How does a nanobody hold a surface that offers mostly small side chains and backbone? This site on a DUF3168 domain-containing protein from Pseudomonadota combines a largely nonpolar helical face with loops rich in alanine, glycine and proline, plus a few charged groups.

Target sequence: MSYAAAAALQMAVFRRLSTAPALAGVAVHDALPPSPPGLFVLIGPEEVRDASDQSGEGADHRLVISVISDAEGFLAAKTVSVAISDLLAGPMPTLSRGRLVRLSFDRAVARRIGEGAVRRIDLTFRARIEL

Starting nanobody (VHH) sequence: EVQLVESGGGVVQPGGSLRLSCAASGSISGSRNMAWYRQAPGKQRELVALILGGGNGGSADSVKGRFTISRVNAKDTVYLQMNSLRPEDTALYYCYMRILRGGVEYNYWGQGTLVTVSS

The predicted pose of the binder on its target:
């Protein structure tokens, strides 16, 4: 029941990020492509917990947005991460299902992958969605 | 077909300032990110500053607070303002442009401009 809006949240975030002028020149994907570019955003995974309350049905969502960069050091990934954070702090489009009550940044984790050749920053956002 | 031309390098004393510029010419279409890299003798090339197509930018920790990247709106020109220069900033500075067009990346490098910081 409370999972009903998960596809709508991911889709709204994808549209927001993929059409934003602030991320021009940065590819946005919802699945890892076979031959990814050197700088891109990957949306997902998402966790959903039922959080219905006195005012009605609802769920807490935790969405991860990853920035992947082949540049040495974290500057490129951090710069993109800041742009994502700023975009998701602004107004969101209406969901196709449910009502987005709150969307807020939770945490960021930076790591090296690919034997140190690739930088990754995972941004976790929390959303409250009411049905 | 895209050409990047750097200028503004030279010899300066410690504590001094320089402003590098990079002008892009040619047929440019698509969304573009621009950056400055540097390579000191005997060292690997490193990213110094980046500015995204939407205007967000930043500088590497090694130069944070001293170097600032900027771009003039509506032009394909990027600047690197370098303040409080130190001998360790001596390097060949390269302009870099990354264009994403139809899901394909195109990468362009300038020839470099030399910055020497010495007494």
């Amino acid at each position: 029941m409370s999972y009903a809006a998960a596809a709508a949240l991911q889709m709204a975030v994808f549209r927001r990020l993929s059409t934003a002028p602030a991320l021009a020149g940065v590819a946005v994907h919802d699945a890892l492509p076979p031959s990814p570019p050197g700088l891109f955003v990957l949306i997902g995974p998402e966790e959903v917990r039922d959080a219905s309350d006195q005012s009605g049905e609802g769920a807490d969502h935790r969405l991860v947005i990853s920035v992947i960069s082949d540049a040495e050091g974290f500057l490129a990934a951090k710069t993109v991460s800041v742009a994502i954070s700023d975009l998701l702090a602004g107004p969101m489009p209406t969901l196709s299902r449910g009502r987005l009550v709150r969307l807020s940044f939770d945490r960021a984790v930076a790591r090296r992958i690919g034997e140190g050749a690739v930088r990754r920053i995972d941004l976790t956002f929390r959303a409250r969605i009411e049905l | 077909e895209v050409q990047l031309v750097e200028s503004g390098g030279g010899v300066v004393q410690p504590g001094g300032s320089l402003r590098l510029s990079c002008a892009a010419s040619g047929s440019i279409s698509g969304s573009r990110n621009m950056a400055w890299y540097r390579q000191a003798p005997g060292k690997q090339r490193e990213l110094v500053a980046l500015i995204l197509g939407g205007g967000n930018g930043g500088s590497a920790d090694s130069v944070k607070g001293r170097f600032t990247i900027s771009r003039v709106n509506a032009k394909d020109t990027v600047y690197l303002q370098m303040n409080s220069l130190r001998p360790e900033d001596t390097a060949l500075y390269y302009c870099y442009m990354r264009i994403l067009r139809g899901g394909v990346e195109y990468n362009y490098w300038g020839q470099g401009t030399l910055v020497t910081v010495s007494s």

All structures and binding outcomes here are computed predictions, not measurements. Residues are numbered sequentially along each chain, not by an antibody scheme.

At the start, binder L47, L50 and L52 rest against the target helix at L75, A76, T79 and V80. Binder S31 meets target A24, while CDR3 contributes R98, L100 and E105. Each variant mutates the baseline, the best binder so far.

## Variant 1: S31V/E105D

Is S31V/E105D predicted to compromise recognition of the target?

Result: Yes, predicted recognition is compromised. In the baseline, S31 in CDR1 contacts target A24, while binder E105 lies against target P37 and hydrogen-bonds to the G38 backbone. Valine adds branching and aspartate shortens the acid's reach, but neither is tested alone. The variant cannot be placed reliably and is discarded.

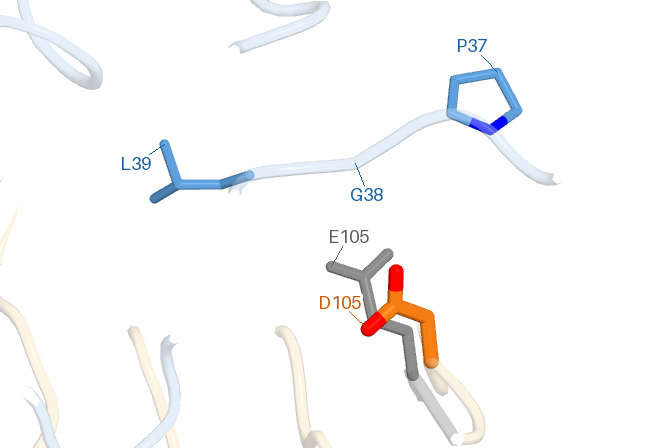
E105D beside target P37, G38 and L39, with the old side chain gray, the new one orange and target residues blue. The close-ups each come from a single predicted structure, whose polar contacts are dashed; a bond that most other predictions lack is treated as absent in the text.

## Variant 2: S31Y/L52Y

How is predicted binding affected by S31Y/L52Y?

Result: Very negatively, so the baseline stays. Binder S31 sits against target A24, and L52 in CDR2 against target T79 and V80. Either ring may be too large for its position, though no trustworthy model of the new contacts emerges.

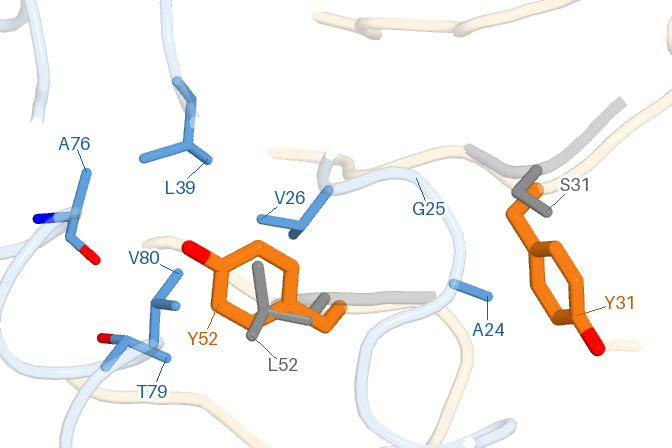
S31Y/L52Y laid onto the baseline pose, near target A24, T79 and V80.

## Variant 3: G54Y/G58A

What does G54Y/G58A do to binding?

Result: It greatly impairs predicted binding and is dropped. These CDR2 glycines only graze the target, G54 at target P21 and A22, and G58 at target L75 and T79. The new arrangement is uncertain, but added side chains could crowd the interface or restrict the loop's backbone.

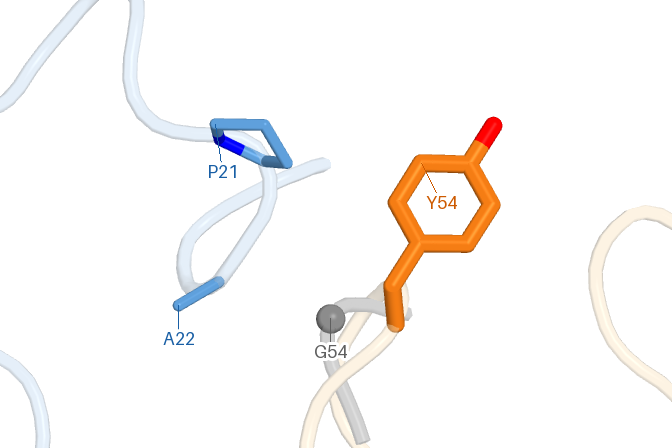
G54Y beside target P21 and A22.

## Variant 4: N33F

Is N33F expected to increase affinity for the target?

Result: No; a decrease is expected, and asparagine stays. N33 in CDR1 lightly touches target A24, G25, V26 and L39. Phenylalanine yields no dependable pose; a large ring without hydrogen-bonding groups may suit this stretch of backbone poorly.

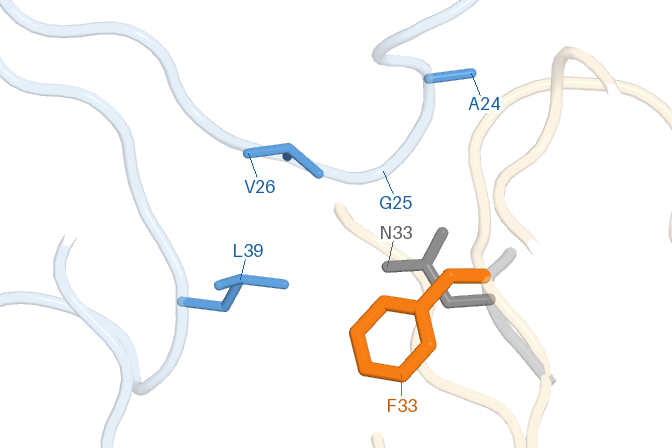
N33F near target A24, G25, V26 and L39.

## Variant 5: N56R/R98D

Where does N56R/R98D land relative to the baseline?

Result: Below it in predicted binding, so it is set aside. N56 in CDR2 skims target A22, T79 and A83, while binder R98 forms a salt bridge with target D70. Aspartate would put like charges together, a plausible cost, but the new contacts are unresolved and N56R may contribute.

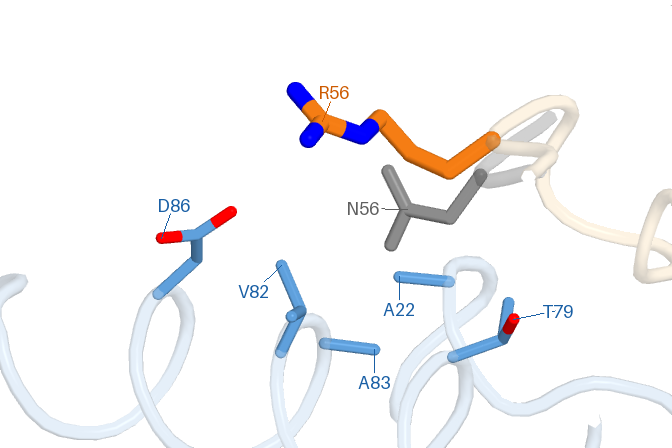
N56R laid onto the baseline pose, near target A22, T79 and A83.

## Variant 6: R98P

Would R98P hurt the binder's grip on the target?

Result: Yes, it is predicted to weaken binding sharply, and arginine is retained. Proline cannot form the salt bridge to target D70, and it also constrains the CDR3 backbone. Either effect could explain the loss, as the variant has no reliable placement.

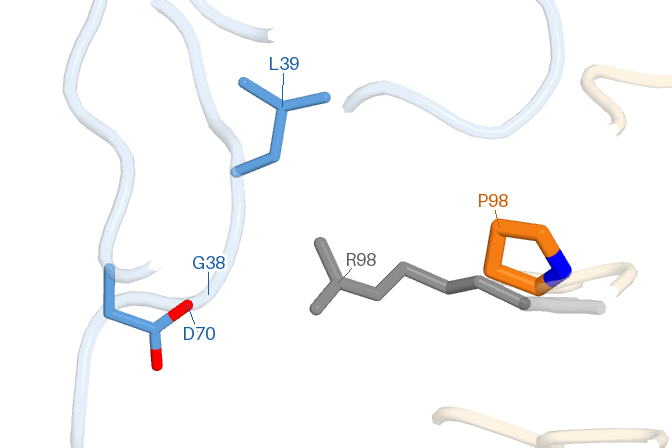
R98P near target G38, L39 and D70.

## Variant 7: L52A/S59D

Does L52A/S59D compromise recognition?

Result: Yes, predicted recognition suffers badly, and the baseline stands. Alanine probably cannot cover target T79 and V80 as binder L52 does. S59D also introduces a charge where CDR2 brushes the target's nonpolar L75. Both explanations are inferences, since the variant's position is uncertain.

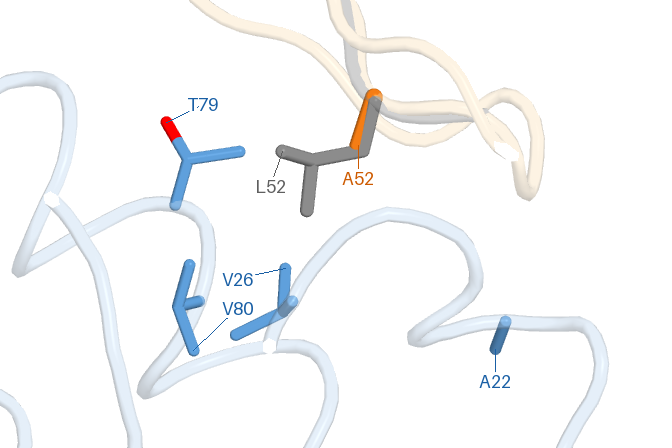
L52A laid onto the baseline pose, near target A22, V26, T79 and V80.

## Variant 8: N33K/R98P

How is predicted binding affected by N33K/R98P?

Result: Negatively, and neither mutation is kept. Proline again removes the charged partner of target D70, while lysine replaces a short amide near target G25 and V26. The decline is smaller than with R98P alone, but without a credible pose the contacts cannot say why.

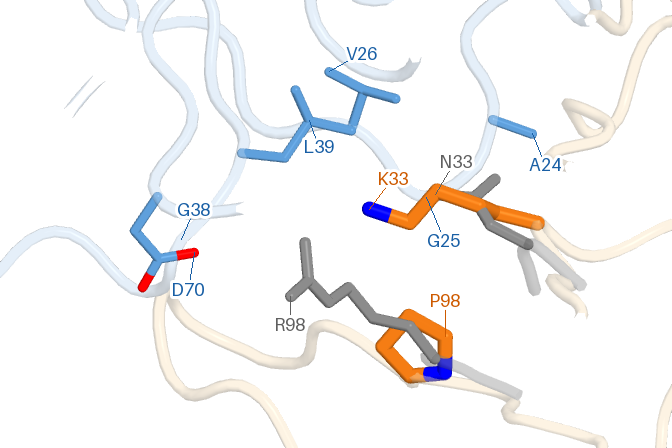
N33K/R98P near target G25, V26, L39 and D70.

## Variant 9: L50V/G58Y

What does L50V/G58Y do to binding?

Result: It severely impairs modelled binding and is discarded. L50 in CDR2 nestles against target L75, A76 and T79, and binder G58 lies at the edge of that patch. Valine may reach too little of the helix, or tyrosine may crowd it; the new geometry is too uncertain to decide.

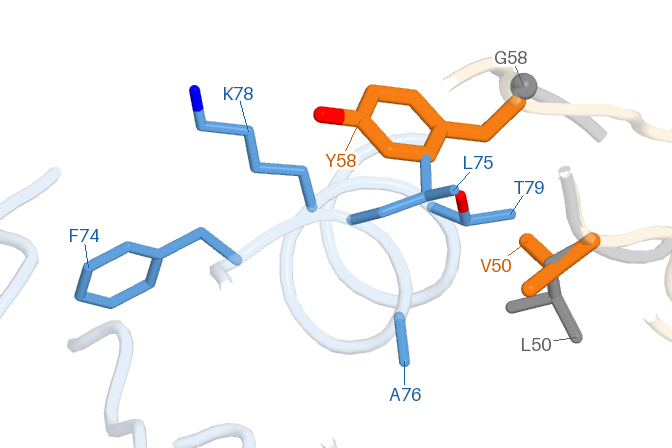
L50V/G58Y laid onto the baseline pose, near target L75, A76 and T79.

## Variant 10: G54Y/E105K

Is G54Y/E105K expected to increase affinity?

Result: No; a large decrease is expected, so the baseline holds. Tyrosine again adds bulk near target P21 and A22. Lysine reverses the charge beside target P37 and cannot accept a hydrogen bond from the G38 backbone. No convincing complex is obtained, and either mutation could be responsible.

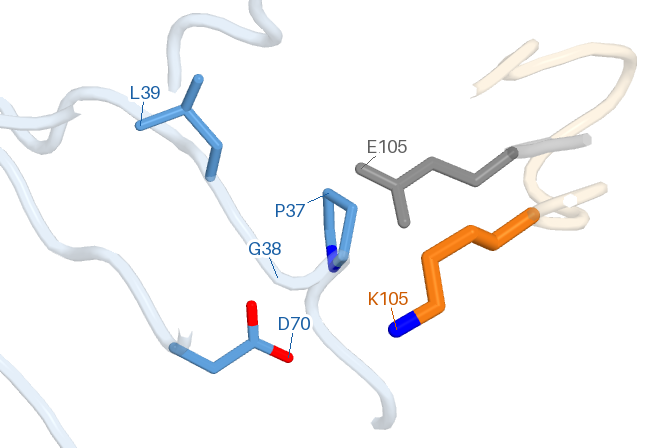
E105K near target P37, G38, L39 and D70.

## Variant 11: S59T/L100R

Where does S59T/L100R land relative to the baseline?

Result: Far below it in predicted binding, and it is dropped. Binder L100 covers target G25 and A27, which offer no charge to complement arginine. Threonine adds a methyl near target L75. Losing the leucine seems the likelier cost, but it is not isolated and the new contacts are unknown.

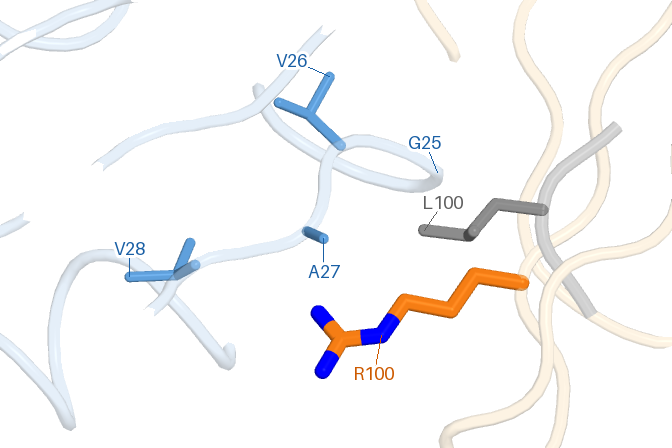
L100R beside target G25, V26, A27 and V28.

## Variant 12: S59W

Would S59W hurt the binder's grip?

Result: Yes, weaker binding is predicted, so serine stays. Binder S59 makes only glancing contact with target L75. Tryptophan could in principle cover that leucine, yet it gives no well-defined pose, perhaps because the ring lacks room.

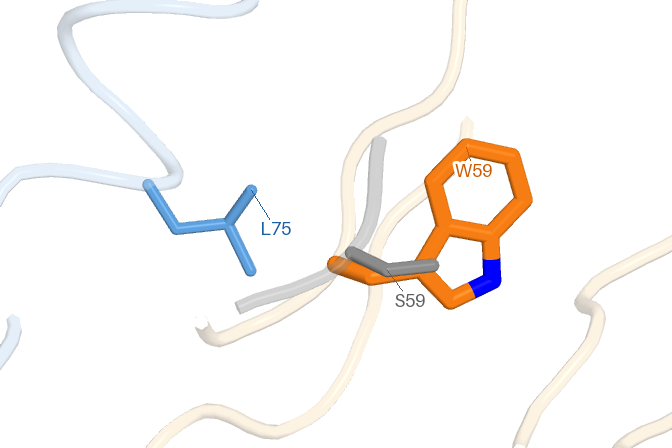
S59W beside target L75.

## Variant 13: G53A

Does G53A compromise recognition of the target?

Result: No, predicted recognition improves greatly, and this variant becomes the baseline. G53 in CDR2 scarcely reaches target P21 and A24, whereas alanine settles against A24. Its methyl plausibly fills a small nonpolar gap and may also steady the loop. The gain comes even though binder L50 loses its packing against target T79.

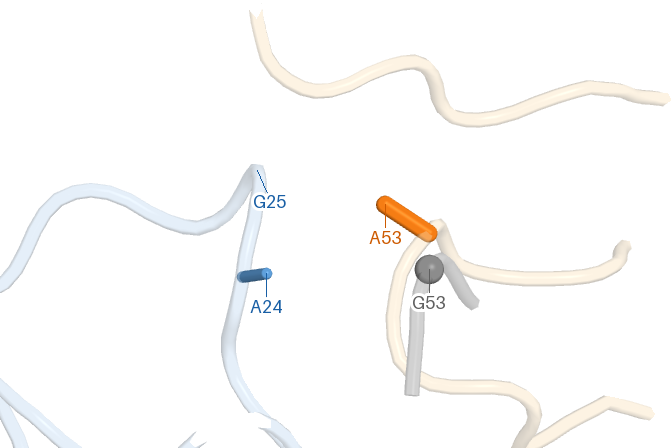
G53A beside target A24 and G25.

## Variant 14: S31G/G57A

How is predicted binding affected by S31G/G57A?

Result: It isn't, really, so the baseline keeps G53A alone. Binder position 31 goes from packing against target A24 to merely brushing A24 and G25. Position 57 in CDR2 grazes target T79 either way. Elsewhere, binder L50 regains target T79 and binder N56 gains packing against target A83, which may offset the loss.

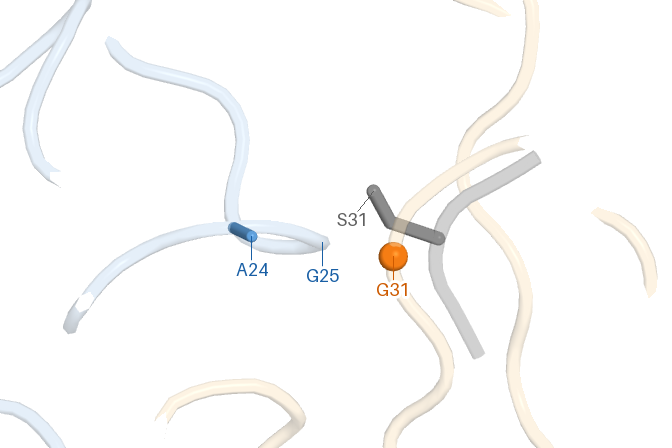
S31G beside target A24 and G25.

## Variant 15: N33E/L50I

What does N33E/L50I do to binding?

Result: It strongly impairs predicted binding and is not carried forward. In this baseline, binder N33 hydrogen-bonds to the backbone of target G25, and binder L50 contacts target L75 and A76. Glutamate is longer and lacks the amide's donor group, while isoleucine branches closer to the backbone. Either could spoil the fit, though the variant cannot be positioned with confidence.

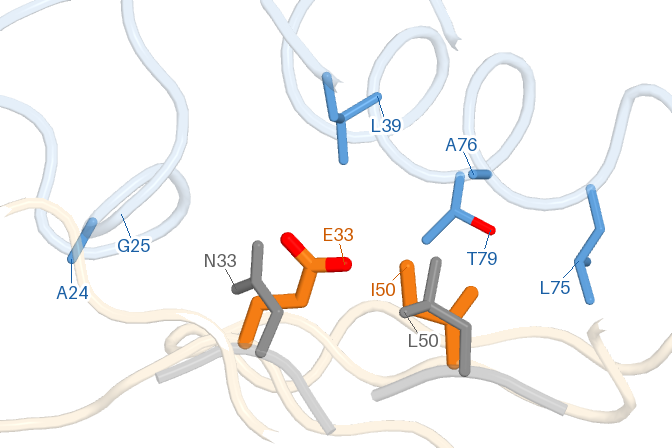
N33E/L50I near target A24, G25, L75 and A76.

## Variant 16: G57S/E105D

Is G57S/E105D expected to increase affinity?

Result: Yes, an increase is expected, and both mutations join the baseline. Serine, like glycine, only skims target T79. Aspartate keeps the contact with target P37 and the hydrogen bond to the G38 backbone, and binder L100 now also reaches P37. The shorter acid may draw CDR3 closer, but neither mutation can be credited alone. E105D was part of a loss in variant 1, with S31V and without G53A, so the accompanying residues appear to matter.

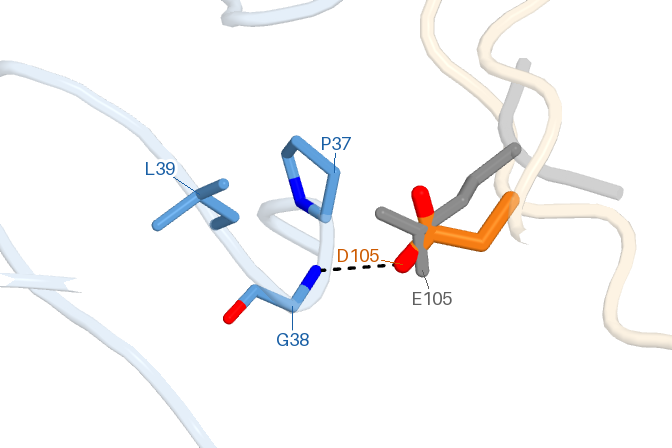
E105D beside target P37, G38 and L39.

## What this target wants

The best design is G53A/G57S/E105D. Its predicted binding is far better than the starting design's, and its interface is modelled with moderate confidence.

Final sequence: EVQLVESGGGVVQPGGSLRLSCAASGSISGSRNMAWYRQAPGKQRELVALILAGGNSGSADSVKGRFTISRVNAKDTVYLQMNSLRPEDTALYYCYMRILRGGVDYNYWGQGTLVTVSS

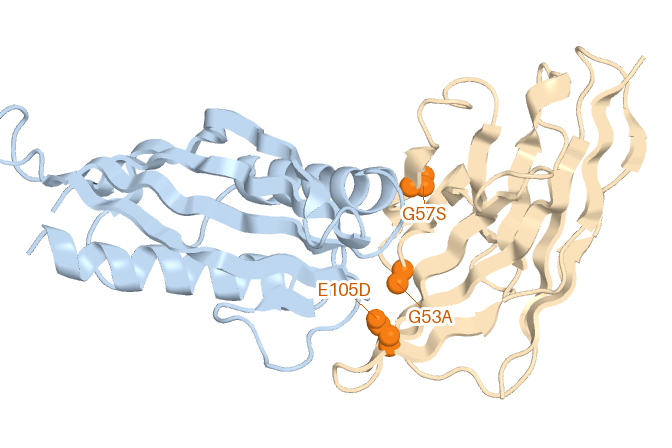
The final complex, with the target pale blue, the binder pale orange and side chains that differ from the start as orange spheres.

On the helix, the predictions favor nonpolar cover: binder L47 and L50 around target L75 and A76, and binder L52 on target T79 and V80. L47 is never varied, so its role rests on the model alone. Near target A24 and G25, they favor compact binder residues: S31, the hydrogen-bonding N33 and especially A53, the only gain traced to a single mutation. Binder N56 adds contact with target A83.

In CDR3, the predictions favor arginine at 98 to pair with target D70, leucine at 100 to cover target G25 through A27 and P37, and an acid at 105 for the backbone of target G38.

They disfavor aromatic rings at binder 33 and 59 and proline at 98. Paired mutations also suggest, less directly, avoiding tyrosine at binder 31, 52, 54 and 58, shortening or charging the interface leucines, and reversing the charges at 98 and 105.